# Side-chain changes in a minibinder against a MogA/MoaB family protein

The binder covered a largely helical surface of a MogA/MoaB family molybdenum cofactor biosynthesis protein from Actinomycetota. One helix, rich in alanine and valine, formed the middle of this surface, with loops and a second helix beside it. All structures and effects on binding described here were computed, not measured.

Target sequence: MADLHSSSTHSAASQPDPAPQLEAKVLTVSDGVVHGAREDRSGVALVAAVTAAGFSVVDHQVTADGIENVAASLRSMCDEFSGLVISTGGTGFTHRDLTPEGTKLVIDREAPGLAEAMRLVNPLGRLSRGIAGTAGDAIVVNTPGSTKGCVECFEAIADVLPHAVRLLAGTPTDH

Starting binder, 64 residues: SEEERRRLRAELEEILKAAGYSEEQARRIIDAVFQSGVTDEEDIIEIVLTQAENRRRLRRRRRQ

Backbone model:
Amino acid sequence: MADLHSSSTHSAASQPDPAPQLEAKVLTVSDGVVHGAREDRSGVALVAAVTAAGFSVVDHQVTADGIENVAASLRSMCDEFSGLVISTGGTGFTHRDLTPEGTKLVIDREAPGLAEAMRLVNPLGRLSRGIAGTAGDAIVVNTPGSTKGCVECFEAIADVLPHAVRLLAGTPTDH
Amino acid sequence: SEEERRRLRAELEEILKAAGYSEEQARRIIDAVFQSGVTDEEDIIEIVLTQAENRRRLRRRRRQ
């Protein structure tokens, strides 16, 4: 519960934030991209979609599938970062699809409504094991590995993500 | 060539603007795509066309 709502607020002049520029980082999880078998189409498509939603993409990395690879990359990307960290790949049912499991090692609170909204974008969305949550001041979101699928899933939540990031960053505990 | 690359950027910007993005938004999207490390023109075109189609879909839903 935020104490700020129970007290008189000063006018907006005490909190001019000239840079409500929301930042984002994109992680592609794909053995195929790491090994050079294909270009990172889904990651670039996410960069385009996230940019179109008003975020500044400040990092775009690729890692191989696997719990440890995903967790290491997400920890690094979330460290001292306020914004969106969004991944593509590794959310399906193959034995190499372990992005949700790696993500669980990094997030501190789940945000299941975001993941639910993303699954509802098409009939096959029920096969996604992707999750969403917070990691410090970052919001972490998994999306599927296809170019169309990752963008559609992002678009399902794009309108609420700026508010969520601001809430996470702008909810100071009264200390 | 640089001239061909410049022409492609201009065409893709116009596609995004026709889909409903502002000139600044379209430029930012194109810059992000071209800075991403994907070099195959067909892939770049497909990515931008996908984004344009998504914009058109969102605009149609808001009119309902």
């Amino acid at each position: 519960m935020a104490d700020l709502h129970s007290s008189s607020t000063h006018s907006a002049a005490s909190q001019p934030d000239p840079a409500p520029q929301l930042e984002a980082k994109v992680l592609t999880v794909s053995d195929g991209v790491v090994h050079g078998a294909r270009e990172d189409r889904s990651g670039v498509a996410l960069v385009a979609a996230v940019t179109a939603a008003g975020f500044s993409v400040v990092d775009h990395q690729v890692t191989a599938d696997g719990i440890e690879n995903v967790a290491a990359s997400l920890r690094s990307m979330c460290d001292e970062f306020s914004g969106l960290v969004i991944s593509t790949g590794g959310t399906g049912f193959t034995h190499r699809d372990l992005t949700p499991e790696g993500t669980k090692l990094v997030i501190d609170r789940e945000a299941p409504g975001l993941a639910e909204a993303m699954r509802l974008v098409n009939p096959l969305g029920r096969l996604s094991r992707g999750i969403a949550g917070t990691a410090g001041d970052a919001i972490v979101v998994n999306t599927p590995g296809s170019t169309k699928g990752c963008v559609e899933c992002f678009e399902a939540i794009a309108d609420v993500l700026p508010h969520a990031v601001r809430l996470l960053a702008g909810t100071p505990t009264d200390h | 060539s640089e001239e061909e690359r410049r022409r492609l950027r201009a065409e893709l910007e116009e596609i995004l603007k026709a889909a409903g993005y502002s000139e600044e938004q379209a430029r930012r999207i194109i810059d992000a795509v071209f800075q991403s490390g994907v070099t195959d023109e067909e892939d770049i075109i497909e990515i931008v066309l996908t984004q344009a189609e998504n914009r058109r879909r969102l605009r149609r839903r808001r009119r309902q």

Initially, I29, A32, V33 and S36 of binder helix 2 and I47 and Q51 of helix 3 lay along the target helix between V44 and A52, flanked by binder loop residues Y21 and V38. Binder D43 and R57 formed salt bridges with target R41 and E152, respectively. Each step altered the best design so far, called the template, and was compared with it. Below, residues belong to the binder unless marked as the target's.

## Step 1. S36A

The change S36A was predicted to be beneficial and was carried forward. Both serine and alanine at this helix 2 position rested against target V44. Alanine favors a helix and brings no hydroxyl to a nonpolar neighbor, either of which may explain the gain. Elsewhere, T39 gained hydrogen bonds to target E39, while R57 lost its salt bridge to target E152.

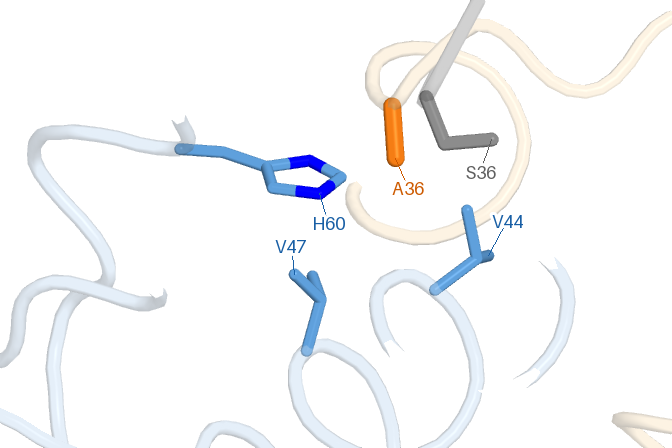
S36A near target V44, V47 and H60, with the old side chain in gray, the new one in orange and target residues in blue. Here and below, any dashes link polar atoms that lie close in one sampled model; some don't hold up in repeat predictions, and the text doesn't count them.

## Step 2. V33I and V38M

Predicted affinity rose with V33I and V38M, and the variant became the template. In helix 2, isoleucine kept valine's contacts with target V44 and A48. In the following loop, the longer methionine reached target R41 as well as V44. Fuller nonpolar packing may have outweighed the loss of the hydrogen bonds between T39 and target E39, although neither change was tested separately.

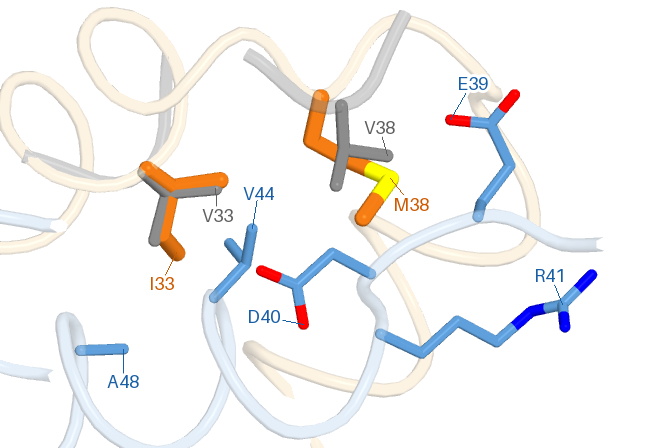
V33I and V38M with target E39, D40, R41, V44 and A48.

## Step 3. A32T and Q51H

The variant carrying A32T and Q51H ranked worse and was discarded. Position 32 exchanged its contact with target T51 for V47 and A48. In helix 3, glutamine had hydrogen-bonded to the backbone of target A49, whereas histidine bonded to that of target A45 and reached target V151. New contacts appeared elsewhere, but Y21 left target A52, suggesting a disturbed fit along the target helix.

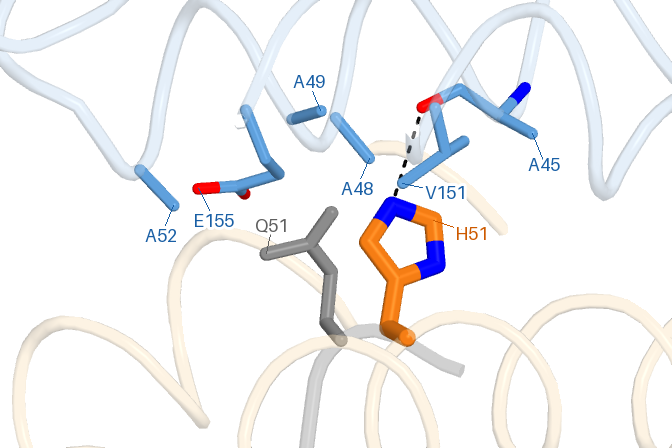
Q51H among target A45, A48, A49, A52 and V151.

## Step 4. N54K

N54K left predicted binding essentially unchanged, so the template was retained. Asparagine in helix 3 had touched target E155, and lysine lay against target V151 instead. Despite the nearby glutamates, it formed no salt bridge, which may be why the added charge brought no advantage.

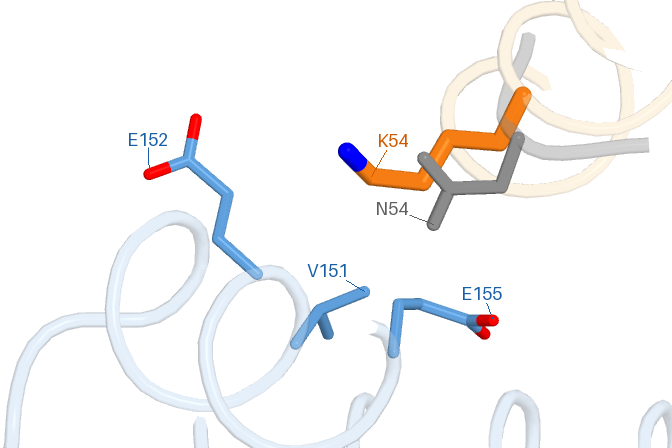
N54K beside target V151, E152 and E155.

## Step 5. R63A

R63A was predicted to be neutral and was not adopted. Neither side chain made a lasting contact with the target from this position at the end of helix 3, consistent with a site outside the interface.

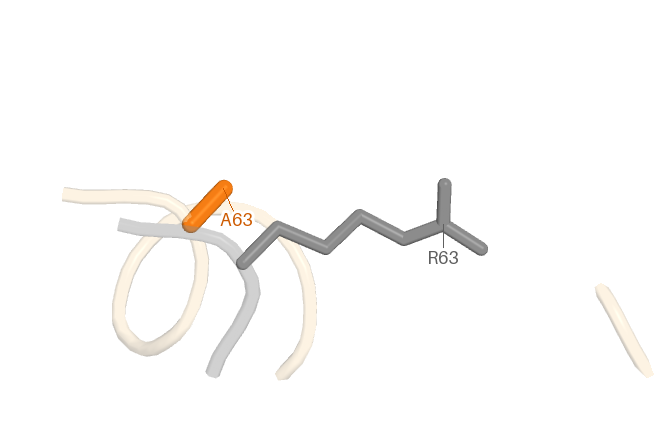
R63A, with the old binder superimposed on the new pose and no target residue near enough to be drawn.

## Step 6. I33T

With I33T, predicted affinity fell sharply, and the change was rejected. Isoleucine had covered target V44 and A48, whereas the threonine variant could not be placed reliably on the target. Threonine is also branched, but smaller and polar, so it probably matched this hydrophobic patch poorly.

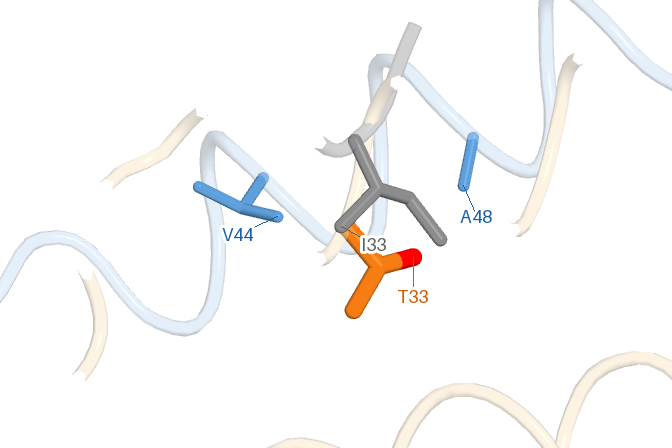
I33T opposite target V44 and A48.

## Step 7. Y21F

Y21F was predicted to be strongly deleterious, and the template stayed as it was. The ring in this loop touched target A52 with or without its hydroxyl. A32 lost contact with target T51, while T39 and Q51 gained hydrogen bonds to target E39 and the target A45 backbone, respectively. These modest shifts did not explain so large a loss.

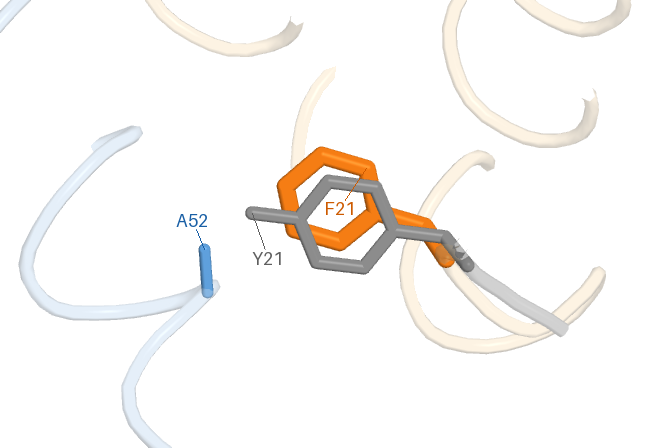
Y21F next to target A52.

## Step 8. R28S, I29F and M38L

Together, R28S, I29F and M38L greatly reduced predicted binding and were dropped. Serine, like arginine, only grazed target T51. Phenylalanine added target A49 to the contacts of isoleucine with target A48 and A52, while Q51 no longer rested on that alanine. Leucine kept target V44 but traded target R41 for E39. The bulky ring may have crowded Q51, though any of the changes could have contributed.

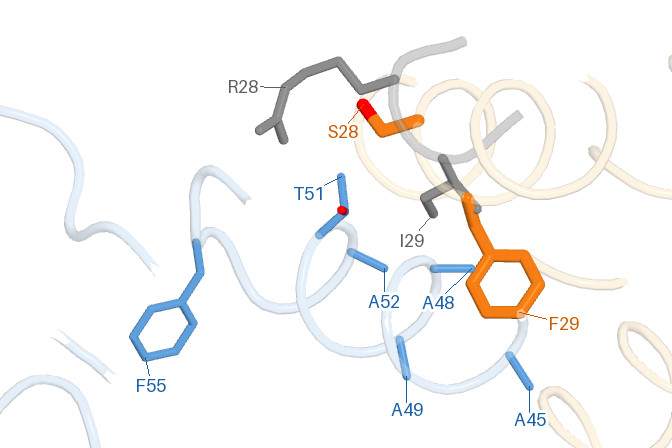
I29F and R28S with target A48, A49, T51, A52 and F55.

## Step 9. Y21F, I47E and R57E

The combination of Y21F, I47E and R57E ranked far worse and was not kept. No dependable binding arrangement emerged. In the template, I47 had covered target V44 and A45, and R57 had brushed target E155. The glutamates would plausibly put a charge on a nonpolar patch and another near a like charge. However, Y21F alone had been costly on this template, so their share was uncertain.

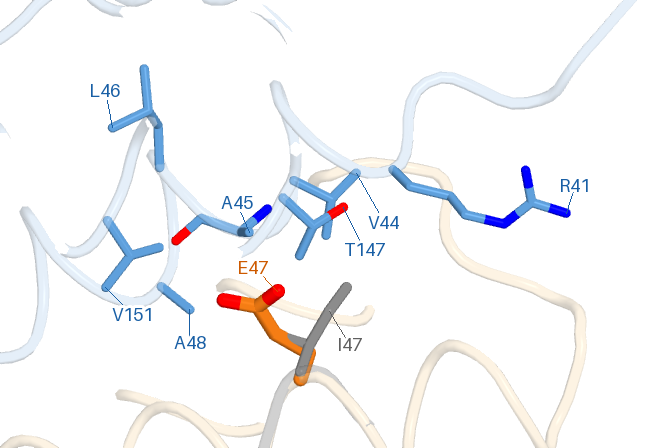
I47E, with the variant superimposed on the earlier pose, near target R41, V44, A45 and A48.

## Step 10. Q51H and L58I

After Q51H and L58I, predicted affinity decreased steeply, and the template was retained. Histidine hydrogen-bonded to the backbone of target A45 and A49 and reached target V151, but gave up target A48. I58 made fuller contact with target E155 than leucine had, and R57 regained its salt bridge to target E152. As in step 3, Y21 lost target A52, hinting that histidine shifted the binder in a way that added contacts could not offset.

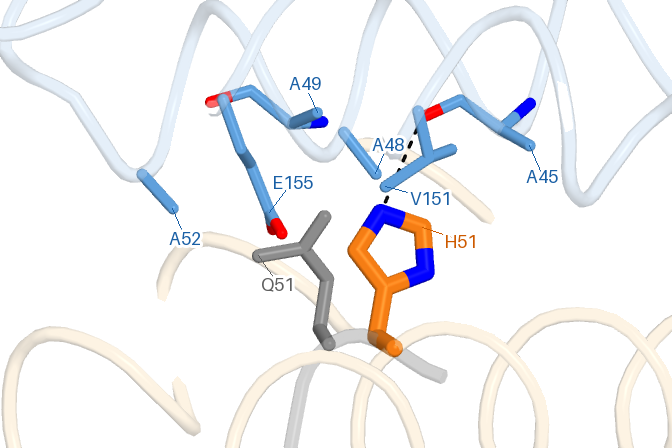
Q51H facing target A45, A48, A49, V151 and E155.

## Step 11. A36L

A36L markedly reduced predicted binding and was discarded. Alanine had touched only target V44, whereas leucine extended to target V47 and H60. In addition, binder D40 came close to the like-charged target E39. Given the advantage of alanine over serine, this position appeared to suit a side chain that was both small and nonpolar.

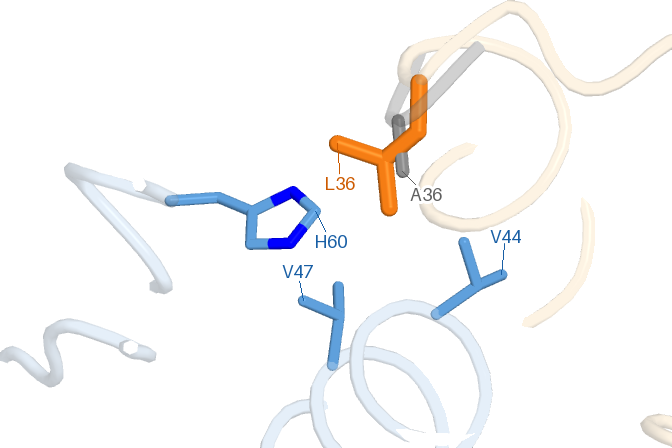
A36L beside target V44, V47 and H60.

## Step 12. R28Y, D43E and N54Q

R28Y, D43E and N54Q were jointly predicted to be highly deleterious and were set aside. The original residues had supplied a glancing contact with target T51, a salt bridge to target R41 and a contact with target E155, respectively. The variant's position was too uncertain for new contacts to be assigned. Glutamate preserves charge, but its extra length may have spoiled the salt bridge, a possibility this step did not isolate.

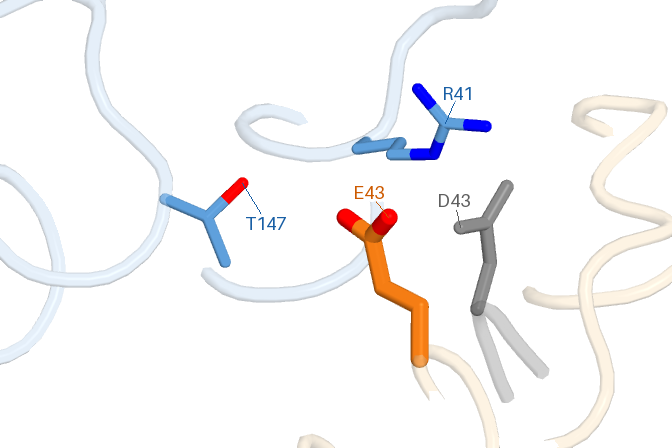
D43E near target R41 and T147.

## Step 13. I29L, A36E and D43A

Predicted affinity fell steeply with I29L, A36E and D43A, and none was kept. The complex was no longer modelled with confidence. The changes reshaped the side chain lying on target A48 and A52, placed a larger, charged group by target V44, and removed the partner of target R41. Each was a plausible cause.

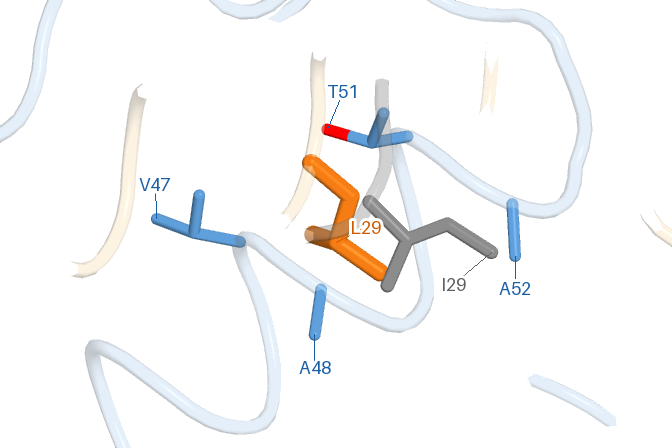
I29L, with the variant overlaid on the earlier pose, among target V47, A48, T51 and A52.

## Step 14. R28Y and I33F

With R28Y and I33F in helix 2, the design ranked much worse and was rejected. It had no well-defined placement on the target. A phenyl ring may have been too bulky for the space isoleucine filled over target V44 and A48. Tyrosine near target T51 could also have been responsible, since R28Y accompanied the loss in step 12 too.

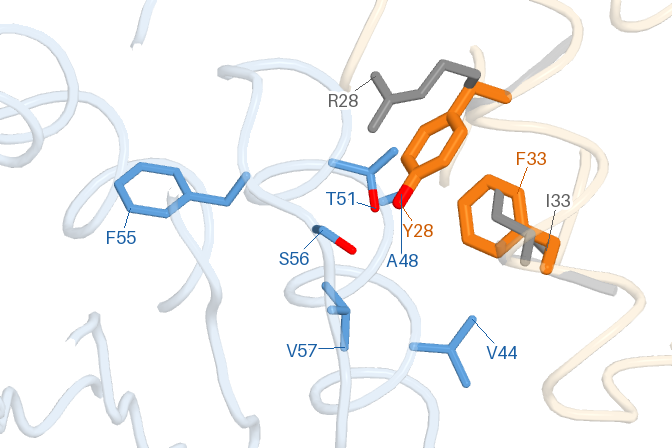
I33F and R28Y, with the variant overlaid on the earlier pose, near target V44, A48, T51 and F55.

## Step 15. I33E, D43M and L58Y

I33E, D43M and L58Y severely reduced predicted binding, leaving the template in place. No reliable complex was obtained. L58 had made only marginal contact with target E155, so the likelier causes were the charge introduced over target V44 and A48 and the removal of the carboxylate paired with target R41.

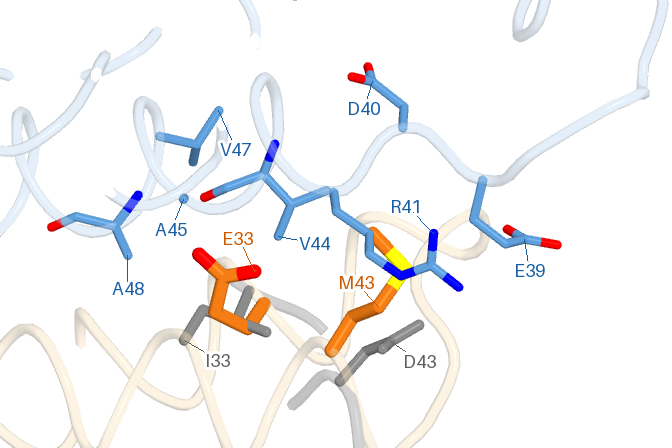
D43M and I33E, with the variant superimposed on the earlier pose, near target E39, R41, V44 and A48.

## Step 16. R28K, I33L and Q51R

The set R28K, I33L and Q51R was predicted to be strongly deleterious and was not adopted. How the variant sat on the target was unresolved. Lysine kept the charge near target T51, but leucine altered the branching against target V44 and A48, and arginine brought length and charge to target A48 and A49. A poorer shape match was plausible, though no single change could be blamed.

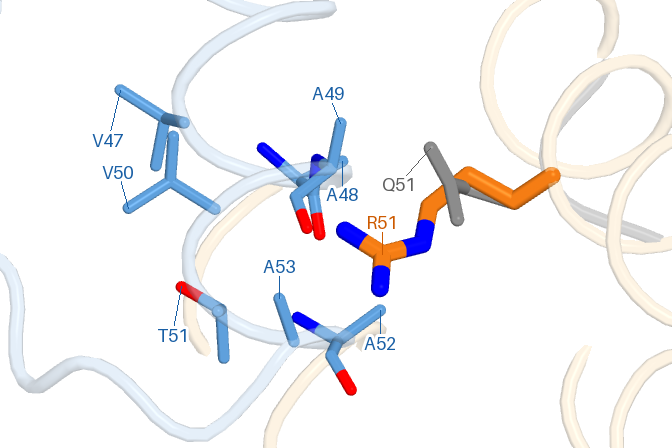
Q51R, with the variant overlaid on the earlier pose, along target A48, A49 and A52.

## Step 17. E14R, Y21F and N54K

Predicted affinity increased with E14R, Y21F and N54K, and all three entered the template. Position 14 in helix 1 had no persistent target contact before or after, and F21 kept tyrosine's contact with target A52. Where asparagine had merely touched target E155, lysine now formed a salt bridge. R28 also gained a hydrogen bond to the backbone of target F55, and I29 reached target T51.

The charge pair may have helped, but N54K alone had been neutral in the predictions and Y21F alone strongly deleterious. The gain therefore seemed to depend on E14R or on the combination, for reasons the contacts did not reveal.

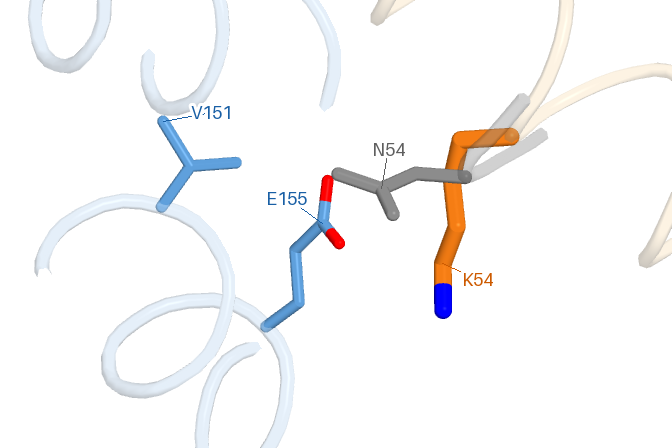
N54K beside target V151 and E155.

## Step 18. T50I

T50I improved predicted binding and was carried forward. Threonine in helix 3 had made no consistent target contact, whereas isoleucine lay against target K148 and V151. It probably extended the hydrophobic interface onto the neighboring target helix, where valine and the aliphatic stem of lysine offered a nonpolar surface.

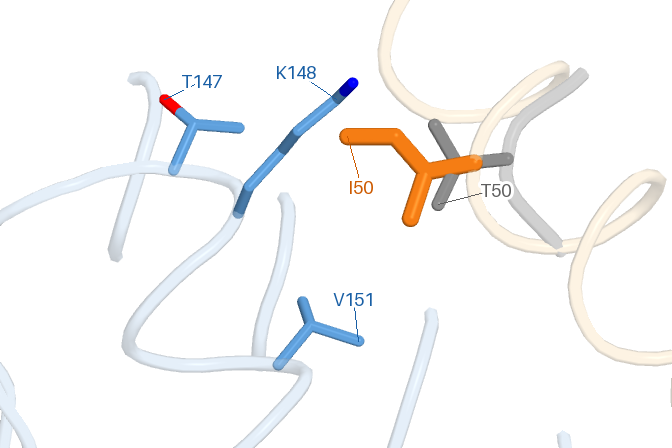
T50I with target T147, K148 and V151.

## Final design and target preferences

The best design came from step 18. It carried E14R, Y21F, V33I, S36A, V38M, T50I and N54K, ranked far better than the starting binder, and had a confidently predicted interface.

Final binder: SEEERRRLRAELERILKAAGFSEEQARRIIDAIFQAGMTDEEDIIEIVLIQAEKRRRLRRRRRQ

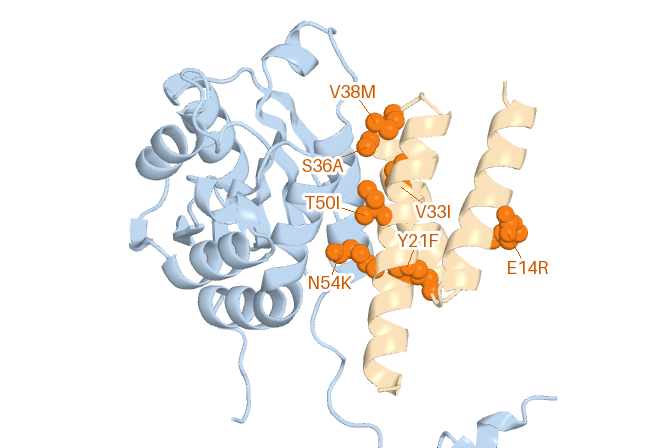
The final complex, with the target in pale blue, the binder in pale orange and side chains that differ from the start as orange spheres.

The predictions favored close nonpolar coverage of target V44, A45, A48, T51 and A52. Isoleucines at binder positions 29, 33 and 47 carried this core, with small alanines at 32 and 36, methionine at 38 and glutamine at 51. Isoleucine at 50 extended it to target K148 and V151. At the edges, D43 paired with target R41, R28 bonded to the target F55 backbone, and an aromatic ring at 21 met target A52. K54 lay against target E155, although their salt bridge did not persist in the final model. F21 and K54 were favored only when introduced together with R14.

The predictions most clearly disfavored polar threonine at 33 and bulky leucine at 36. On the less direct evidence of combined changes, they also argued against charges or aromatic rings in the isoleucine core, histidine or arginine at 51, and replacement of the aspartate at 43.